# Design review: a nanobody against the bacterial protease Prp

The target is the ribosomal-processing cysteine protease Prp from bacteria, an enzyme that trims a ribosomal protein. The sequence used here may be one domain of it.

Target sequence: MIRIATNGLTACQITGHAGYAPKGSDIVCAAVTGIWIGLGFSLEAHSDCLIDVKEIDDGYTMTISHPDASSDLLMKAFITSVSVIADSYPKHIKVITS

The site combines a helical stretch, from Trp36 to His46, with a neighboring strand, from Leu50 to Ile56, plus Tyr60 and the loop residues Ser47, Asp48, Cys49 and Asp57. It has two characters. Trp36, Ile37, Phe41 and Val53 offer a greasy surface, while Glu44, Asp48, Asp52, Glu55 and Asp57 make the surroundings strongly acidic, with Lys54 a lone positive charge among them.

The binder is a nanobody, numbered sequentially along the chain as shown rather than by an antibody scheme.

Starting design: QVKLEESGGGSVQTGGSLRLTCAASGRSISRFVMGWFRQAPGKEREFVSGINKDGSTTGYADSVKGRFTISRDNAKNTVDLQMNSLKPEDTAIYYCAASVFFDVNFADIPYAYWGQGTQVTVSS

Co-folded model of the target and the binder:
Amino acid sequence: MIRIATNGLTACQITGHAGYAPKGSDIVCAAVTGIWIGLGFSLEAHSDCLIDVKEIDDGYTMTISHPDASSDLLMKAFITSVSVIADSYPKHIKVITS
Amino acid sequence: QVKLEESGGGSVQTGGSLRLTCAASGRSISRFVMGWFRQAPGKEREFVSGINKDGSTTGYADSVKGRFTISRDNAKNTVDLQMNSLKPEDTAIYYCAASVFFDVNFADIPYAYWGQGTQVTVSS
Repeated sequence: MIRIATNGLTACQITGHAGYAPKGSDIVCAAVTGIWIGLGFSLEAHSDCLIDVKEIDDGYTMTISHPDASSDLLMKAFITSVSVIADSYPKHIKVITS
Repeated sequence: QVKLEESGGGSVQTGGSLRLTCAASGRSISRFVMGWFRQAPGKEREFVSGINKDGSTTGYADSVKGRFTISRDNAKNTVDLQMNSLKPEDTAIYYCAASVFFDVNFADIPYAYWGQGTQVTVSS
């Protein structure tokens, strides 16, 4: 199961594996990975925030310092996007908002 | 967005040295993890070296370790690749690239912003 934890605007963490299909054929993992990579580069390209992406034991964490209106919108779009996937694959993805 | 431009390529004999420079504009390079890649004719692009945002962590492909040194100057907005003890197998187009992601395995992160490349030719 992929677990996505966020405070809504300035931090998110992605851990685990979807376990939907074998590695290389897992469309659930691919969808979440694409949204995650897209968030990182969209924050860089379309906001003036500072991001820090760190490897952790079973995934990655991203924190935003100096958030702005664009980074807030991009984080909301990210949460919406992963929540749509989680609603479609509830056995494989969980989104946790604090 | 950041724009990257490589320079310093050229022709050199086996055993020689070259220094490549990647100059960035549009954004401070301090926002990025930087990598050097190369592509020889008929081959896929391969990782050469990487450096994190403050330069405290570097990584190298096994084929260049001990011969190549990556460095960055965030004040000048540049990343350099010092290439020593060059071999014919180092002949390729060299590209610099930038990422917002970090991993100690610099080959395994996504890179988005790419330069146009600079040719390095090493003759026998």

In the starting model, CDR3 did most of the work. Phe101 lay against Trp36, Ile37, Gly40, Phe41 and Val53 of the target, with Val100, Pro110, Ala112 and Tyr113 adding to the contact around Phe41. In CDR1, Arg27 paired with the acids Glu44 and Asp48, and Phe32 rested on Glu44. Lys53 in CDR2 reached the backbone of Ile51.

Every structure and every ranking below is the output of a prediction model; nothing was measured in the laboratory.

## 1. Val104 to Arg, Ile109 to Pro

Both swaps fell in CDR3. Val104 only grazed the target's Glu55, and Ile109 had no lasting contact. The candidate ranked better than the starting design and became the best design so far.

Arg104 still only skimmed Glu55, and Pro109 came near the edge of Tyr60. The clearer changes were next door: Phe101 added contact with Tyr60, while Phe102 formed a backbone hydrogen bond with Val53 and settled against Lys54. A positive side chain plausibly suits this acidic stretch better than valine, but the two swaps came together and neither can claim the gain.

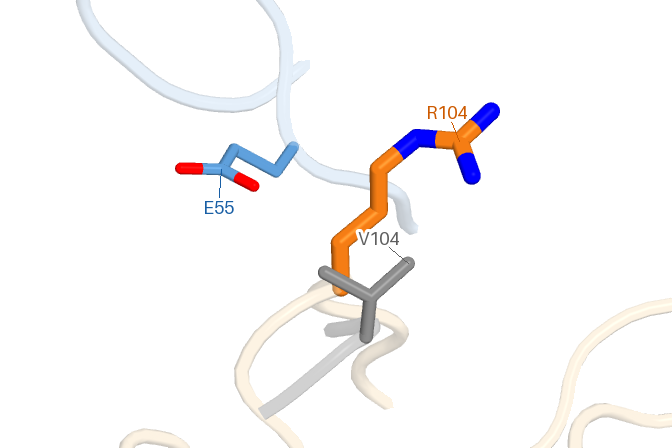
Val104 to Arg, shown beside target residue Glu55, with the old side chain in gray, the new one in orange and the target in blue. Each close-up shows one of several predicted models, with close polar atoms joined by dashes; the text follows the consensus of the predictions, so the two can differ.

## 2. Ser28 to Pro, Ala98 to Ser

Ser28, in CDR1, touched nothing on the target. Ala98, at the start of CDR3, made only marginal contact with Phe41. With both swaps in place, the candidate was predicted to improve binding, and it was carried forward.

Neither new side chain gained a contact: Pro28 stayed clear of the target and Ser98 remained at the margin of Phe41. Tyr113 even lost its hydrogen bond to Glu44 and its packing there, keeping only Phe41. The contacts do not explain this gain.

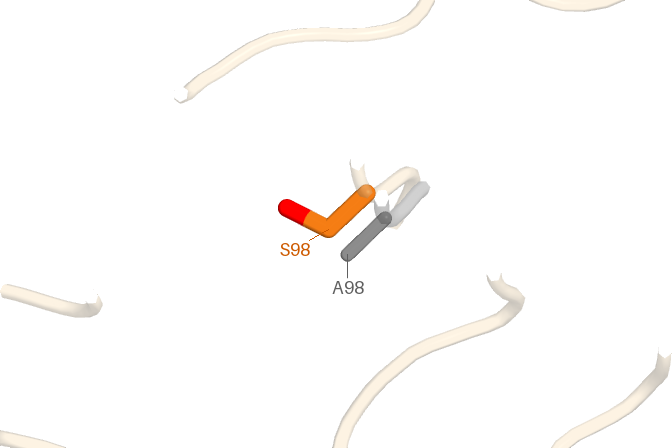
Ala98 to Ser, at a position with no target residue close enough to be drawn.

## 3. Arg27 to Glu, Phe32 to Gln

These swaps changed two CDR1 anchors. The Arg27 side chain formed salt bridges with Glu44 and Asp48 and hydrogen bonds to the backbone of Glu44 and Ser47; Phe32 packed against Glu44. The candidate ranked far worse, so the best design so far was kept.

The model no longer placed the binder with confidence, leaving no new contacts to interpret. Putting a negative side chain where Arg27 had faced two acids would be expected to cause repulsion, though the loss of Phe32 may have contributed.

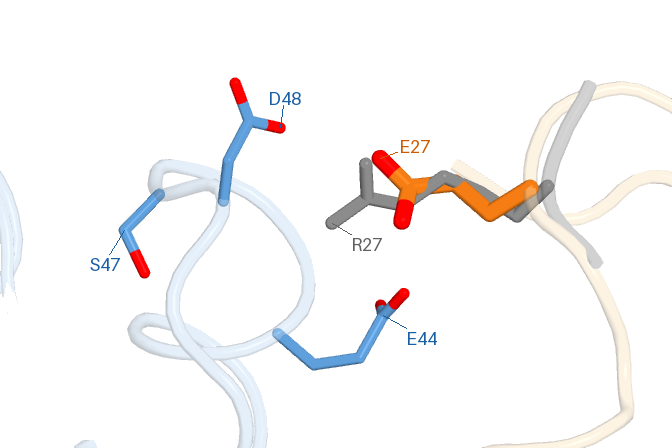
Arg27 to Glu, laid onto the earlier design's pose, near target residues Glu44, Ser47 and Asp48.

## 4. Phe101 to Pro

Phe101, in the middle of CDR3, had the broadest greasy contact in the interface, covering Trp36, Ile37, Gly40, Phe41, Val53 and Tyr60. Proline in its place was predicted to impair binding severely, and the swap was dropped.

Again, no trustworthy placement emerged. The likely reason is size and aromaticity: proline is too small to cover what the phenylalanine ring covered.

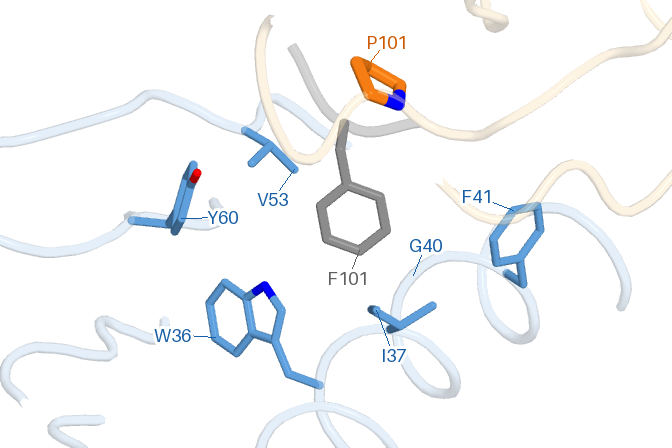
Phe101 to Pro, among target residues Trp36, Ile37, Gly40, Phe41, Val53 and Tyr60.

## 5. Ser99 to Asn, Tyr113 to Phe

Ser99 sat at the fringe of Phe41, and Tyr113 packed on that same target residue. Changing both gave a candidate that ranked far worse than the best design so far, which stayed in place.

Phe113 actually kept Phe41 and added Ala45, while Asn99 remained peripheral. Gln1 also reached Ala45, and Phe102 packed on Glu55. Against that, Arg31 lost its hydrogen bond to the backbone of Cys49, Lys53 lost the one to Ile51, and Phe101 moved off Gly40. Losing these polar anchors may account for the drop, but which swap disturbed them is unresolved.

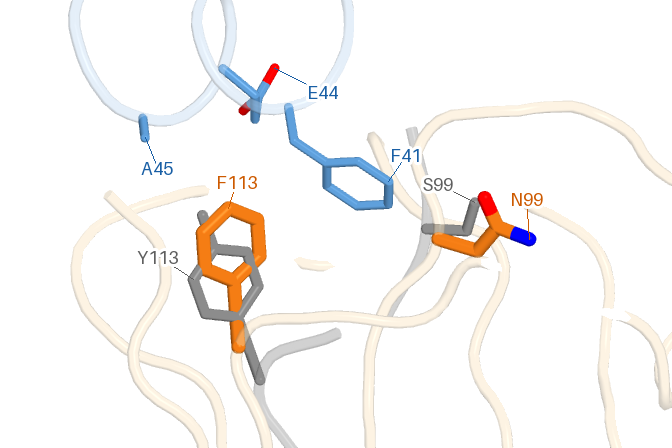
Tyr113 to Phe and Ser99 to Asn, near target residues Phe41, Glu44 and Ala45.

## 6. Ser98 to Pro, Phe102 to Trp

Ser98 had its slight contact with Phe41. Phe102 mattered more: its backbone paired with Val53 and Glu55 on the target strand, and its side chain lay on Lys54. The double swap ranked worse and was not kept.

Trp102 made only loose contact with Val53, Glu55 and Tyr60, without the backbone pairing or the packing on Lys54. Pro98 was as peripheral as serine, and Phe101 exchanged Tyr60 for Met62. The bulk of tryptophan may have been hard to fit while keeping the strand pairing, although the proline could also have played a part.

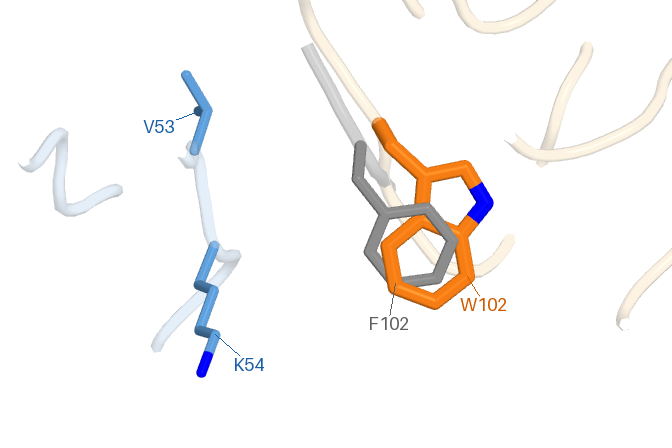
Phe102 to Trp, beside target residues Val53 and Lys54.

## 7. Phe102 to Tyr, Pro110 to Asp

Here Phe102, with its backbone pairing and Lys54 contact, was changed alongside Pro110, which packed on Ile37 and Phe41. The predicted effect on binding was a large loss, and the best design so far did not change.

Tyr102 lost the backbone pairing and hovered near Val53, Glu55 and Tyr60. Asp110 held on to Ile37 but not Phe41. Phe101 also left Tyr60 and Asp103 left Glu55, while a new hydrogen bond from Tyr113 to Glu44 did not make up for it. A charged aspartate is a poor match for greasy Ile37 and Phe41, but the pair cannot be separated.

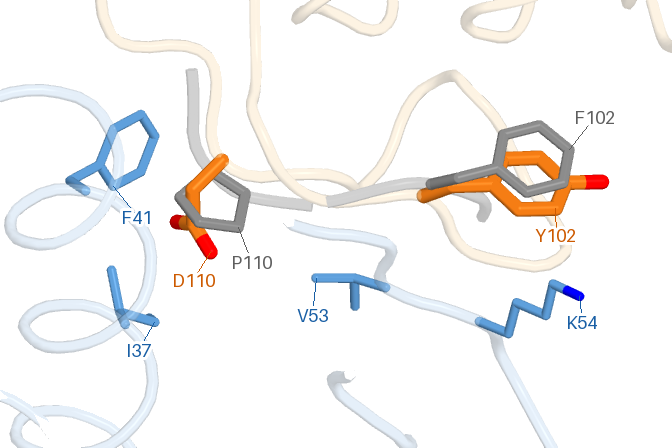
Phe102 to Tyr and Pro110 to Asp, near target residues Ile37, Phe41, Val53 and Lys54.

## 8. Tyr113 to Asp

This single swap replaced the tyrosine that packed on Phe41 near the end of CDR3. The candidate ranked worse, and tyrosine was retained.

Asp113 had no lasting contact with the target, though Arg31 gained some packing on Glu44. The simplest inference is that a small, charged side chain cannot replace an aromatic ring against Phe41.

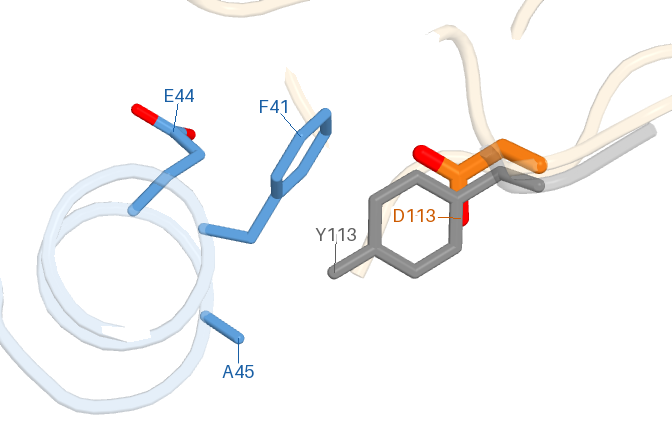
Tyr113 to Asp, near target residues Phe41, Glu44 and Ala45.

## 9. Phe102 to Glu

Phe102 was changed on its own this time, from a position where its backbone paired with Val53 and Glu55 and its ring lay on Lys54. Glutamate ranked better, and the candidate became the best design so far.

Glu102 preserved both the backbone pairing and the packing on Lys54. It also came close to Asp52, a like charge that should be unfavorable, while Arg104 gained a salt bridge with Asp57. A negative side chain beside positive Lys54 probably helped, enough to outweigh the nearby acid.

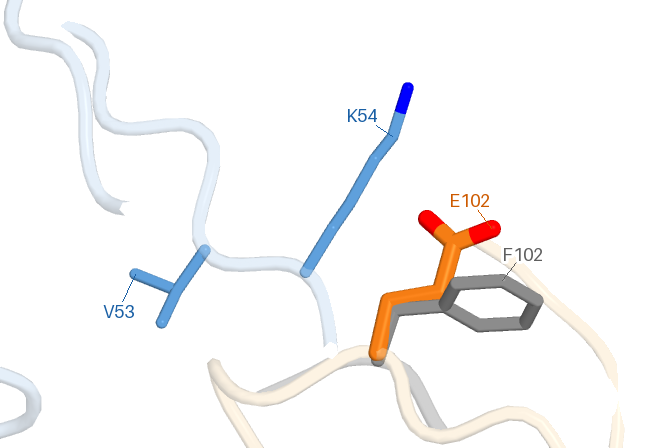
Phe102 to Glu, beside target residues Val53 and Lys54.

## 10. Val100 to Ile, Arg104 to Val

Val100 packed on Gly40, Phe41, Glu44 and Ile51. Arg104 packed on Glu55 and Ile56, bridged to Asp57, and made a hydrogen bond to Glu55 through its own backbone. The two swaps together were predicted to impair binding badly, and neither was adopted.

Ile100 kept all its contacts and added Val53. Val104 kept only the backbone hydrogen bond. Elsewhere, Gln1 reached Ala45 and Tyr113 regained Glu44, but Arg31 lost its salt bridge with Glu44. Removing a positive charge from acidic surroundings is the likeliest cause, although isoleucine was not tested alone.

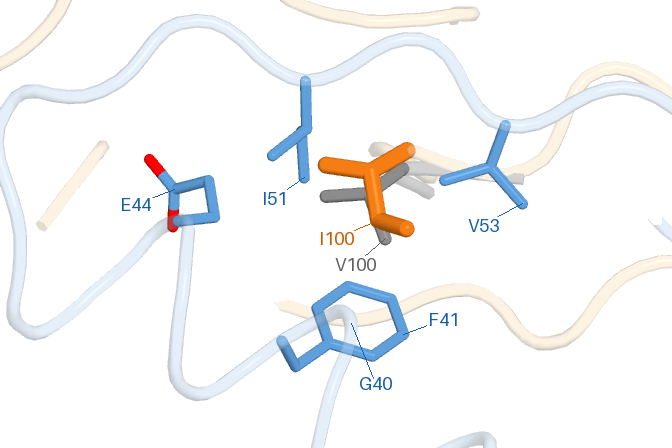
Val100 to Ile, among target residues Gly40, Phe41, Glu44, Ile51 and Val53.

## 11. Ser99 to Ala, Tyr113 to Ala

Ser99 brushed Phe41, and Tyr113 packed on it. With both cut back to alanine, the candidate ranked worse, leaving the best design so far as it was.

Ala99 behaved much like serine, whereas Ala113 had no lasting contact. Arg31 again packed on Glu44. Losing the aromatic ring at 113 is a reasonable explanation, with some doubt because position 99 changed too.

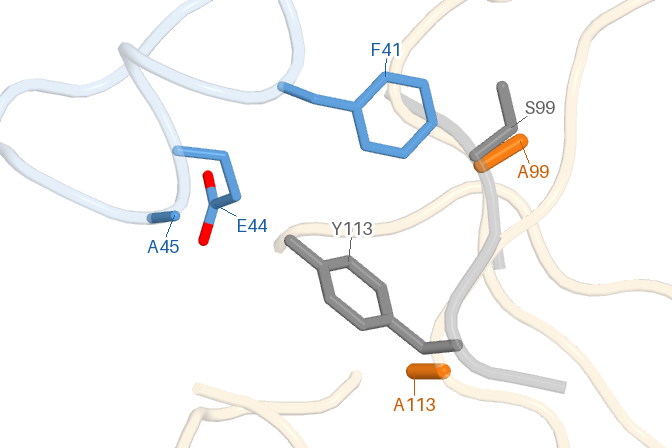
Tyr113 to Ala and Ser99 to Ala, near target residues Phe41, Glu44 and Ala45.

## 12. Asp103 to Trp

Asp103 packed on Glu55 and Tyr60 and formed a hydrogen bond with Tyr60, despite the like charge of Glu55 nearby. Tryptophan here ranked far worse, and aspartate stayed.

Trp103 still packed on both residues but lost the hydrogen bond. Phe101 also let go of Tyr60, while Tyr113 gained a hydrogen bond to Glu44. Tryptophan's bulk may have pushed its neighbor away from Tyr60.

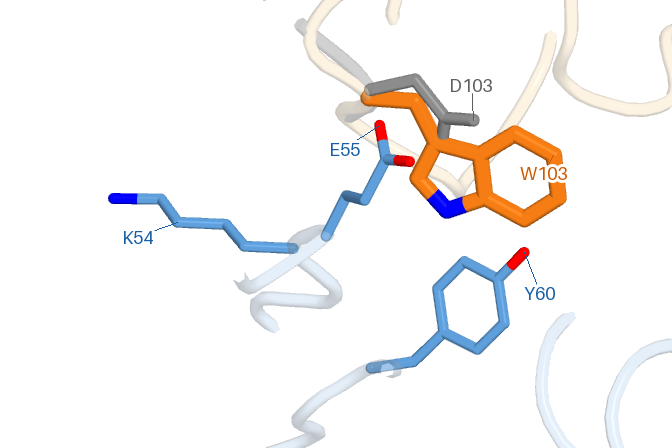
Asp103 to Trp, near target residues Lys54, Glu55 and Tyr60.

## 13. Glu102 to Tyr

Glu102 paired through its backbone with Val53 and Glu55 and lay on Lys54, with Asp52 close by. Tyrosine, tested alone, was predicted to weaken binding greatly, and the swap was rejected.

The backbone pairing disappeared, and Tyr102 made only light contact with Val53, Lys54, Glu55 and Tyr60. Phe101 and Asp103 both lost Tyr60; Arg104 gained a salt bridge with Glu55 but no longer packed on it. Tyrosine also lacks the negative charge that suited Lys54, which may be part of the reason.

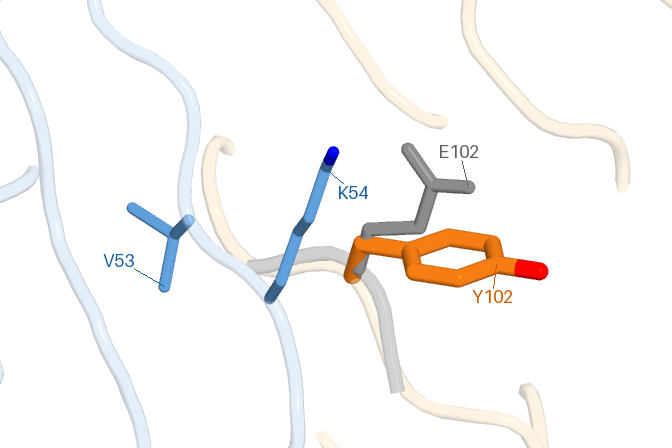
Glu102 to Tyr, beside target residues Val53 and Lys54.

## 14. Phe32 to Met, Asp103 to Gly

Phe32 packed on Glu44 from CDR1, while Asp103 held Tyr60 and packed on Glu55 from CDR3. The double swap ranked worse and went no further.

Met32 kept its contact with Glu44, but Gly103 was left with only faint contact to Glu55 and Tyr60. Arg27 packed on Glu44 and Ala45, and Arg31 on Leu50, yet Arg31 lost both its salt bridge with Glu44 and its hydrogen bond to Cys49. Glycine has no side chain to hold Tyr60, a likely part of the loss, though not provably all of it.

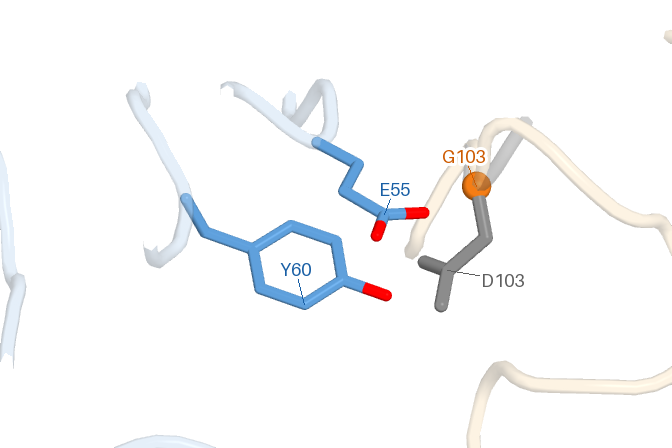
Asp103 to Gly, near target residues Glu55 and Tyr60.

## 15. Ser99 to Leu

Ser99 still had only its marginal contact with Phe41. Leucine, as a single swap, ranked far worse, so serine remained.

The larger side chain gained nothing: Leu99 was just as marginal. Phe101 and Asp103 lost Tyr60, and Glu102 moved away from Asp52. Leucine's extra bulk may have shifted the loop, but the contacts only partly explain so large a drop.

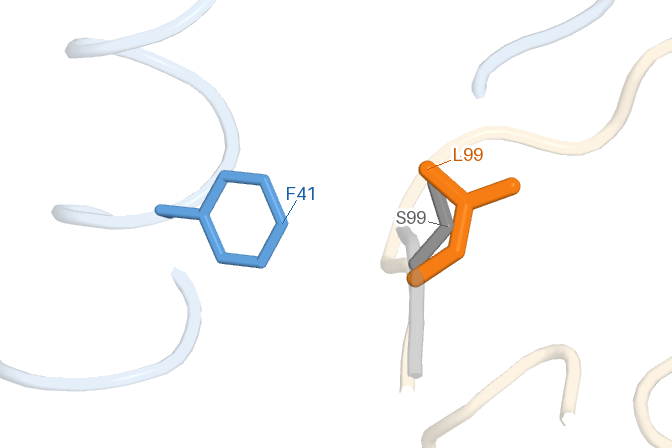
Ser99 to Leu, beside target residue Phe41.

## 16. Arg27 to Met

Arg27 was swapped alone, giving up its salt bridges with Glu44 and Asp48 and its hydrogen bonds to the backbone of Glu44 and Ser47. The candidate was predicted to impair binding, and arginine was kept.

Met27 merely skirted Glu44, and Arg31 lost its hydrogen bond to Cys49. An uncharged side chain cannot form salt bridges with these acids, which fits the result.

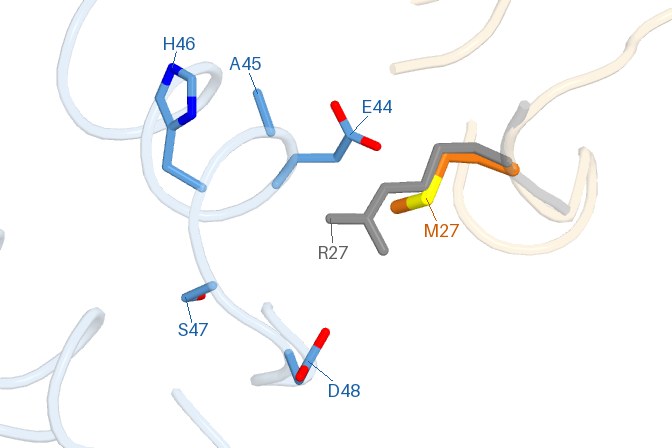
Arg27 to Met, near target residues Glu44, Ala45, His46, Ser47 and Asp48.

## The best design and what this target wants

The best design was the candidate with Glu102. It carried five swaps from the start: Ser28 to Pro, Ala98 to Ser, Phe102 to Glu, Val104 to Arg and Ile109 to Pro. It ranked far better than the starting design, and its interface was predicted with confidence.

Final design: QVKLEESGGGSVQTGGSLRLTCAASGRPISRFVMGWFRQAPGKEREFVSGINKDGSTTGYADSVKGRFTISRDNAKNTVDLQMNSLKPEDTAIYYCASSVFEDRNFADPPYAYWGQGTQVTVSS

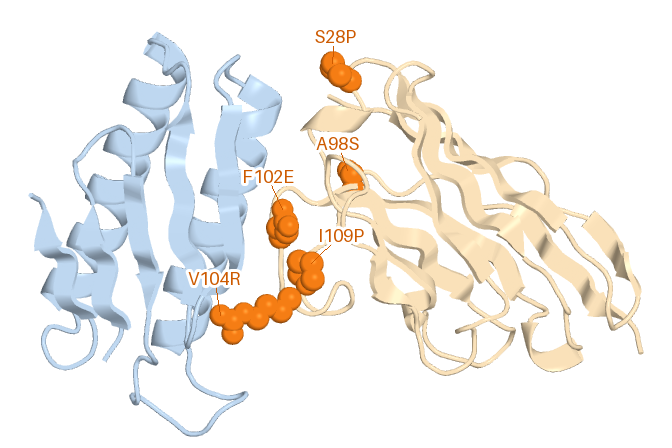
The whole final complex, with the target in pale blue, the binder in pale orange and the side chains that differ from the start as orange spheres.

The predictions favor a greasy, aromatic center in CDR3. Phe101 should stay large and aromatic to cover Trp36, Ile37, Phe41, Val53 and Tyr60. Tyr113 appears to be needed against Phe41: aspartate alone ranked worse, and phenylalanine and alanine fared no better in paired swaps. Pro110 suits Ile37 and Phe41, and the one candidate with a charge there did badly, though it also changed position 102.

Along the target strand, position 102 needs a side chain that keeps the backbone pairing with Val53 and Glu55 while resting on Lys54. Glutamate did this best; phenylalanine managed it, but tyrosine and tryptophan did not. Asp103 is favored for its hold on Tyr60. Arginine at 104 fits the acids Glu55 and Asp57, although it was only ever changed along with another residue.

In CDR1, Arg27 should remain positive to meet Glu44 and Asp48; both losing and reversing its charge ranked worse. Phe32 is best left alone, since its replacements were tested only in pairs.

What to avoid is bulk at position 99, where leucine cost a great deal, and negative charge facing Glu44 and Asp48. The success of Glu102 shows that an acid can still work beside Lys54. Proline at 28 and 109 and serine at 98 came with gains, but their separate contributions remain unknown.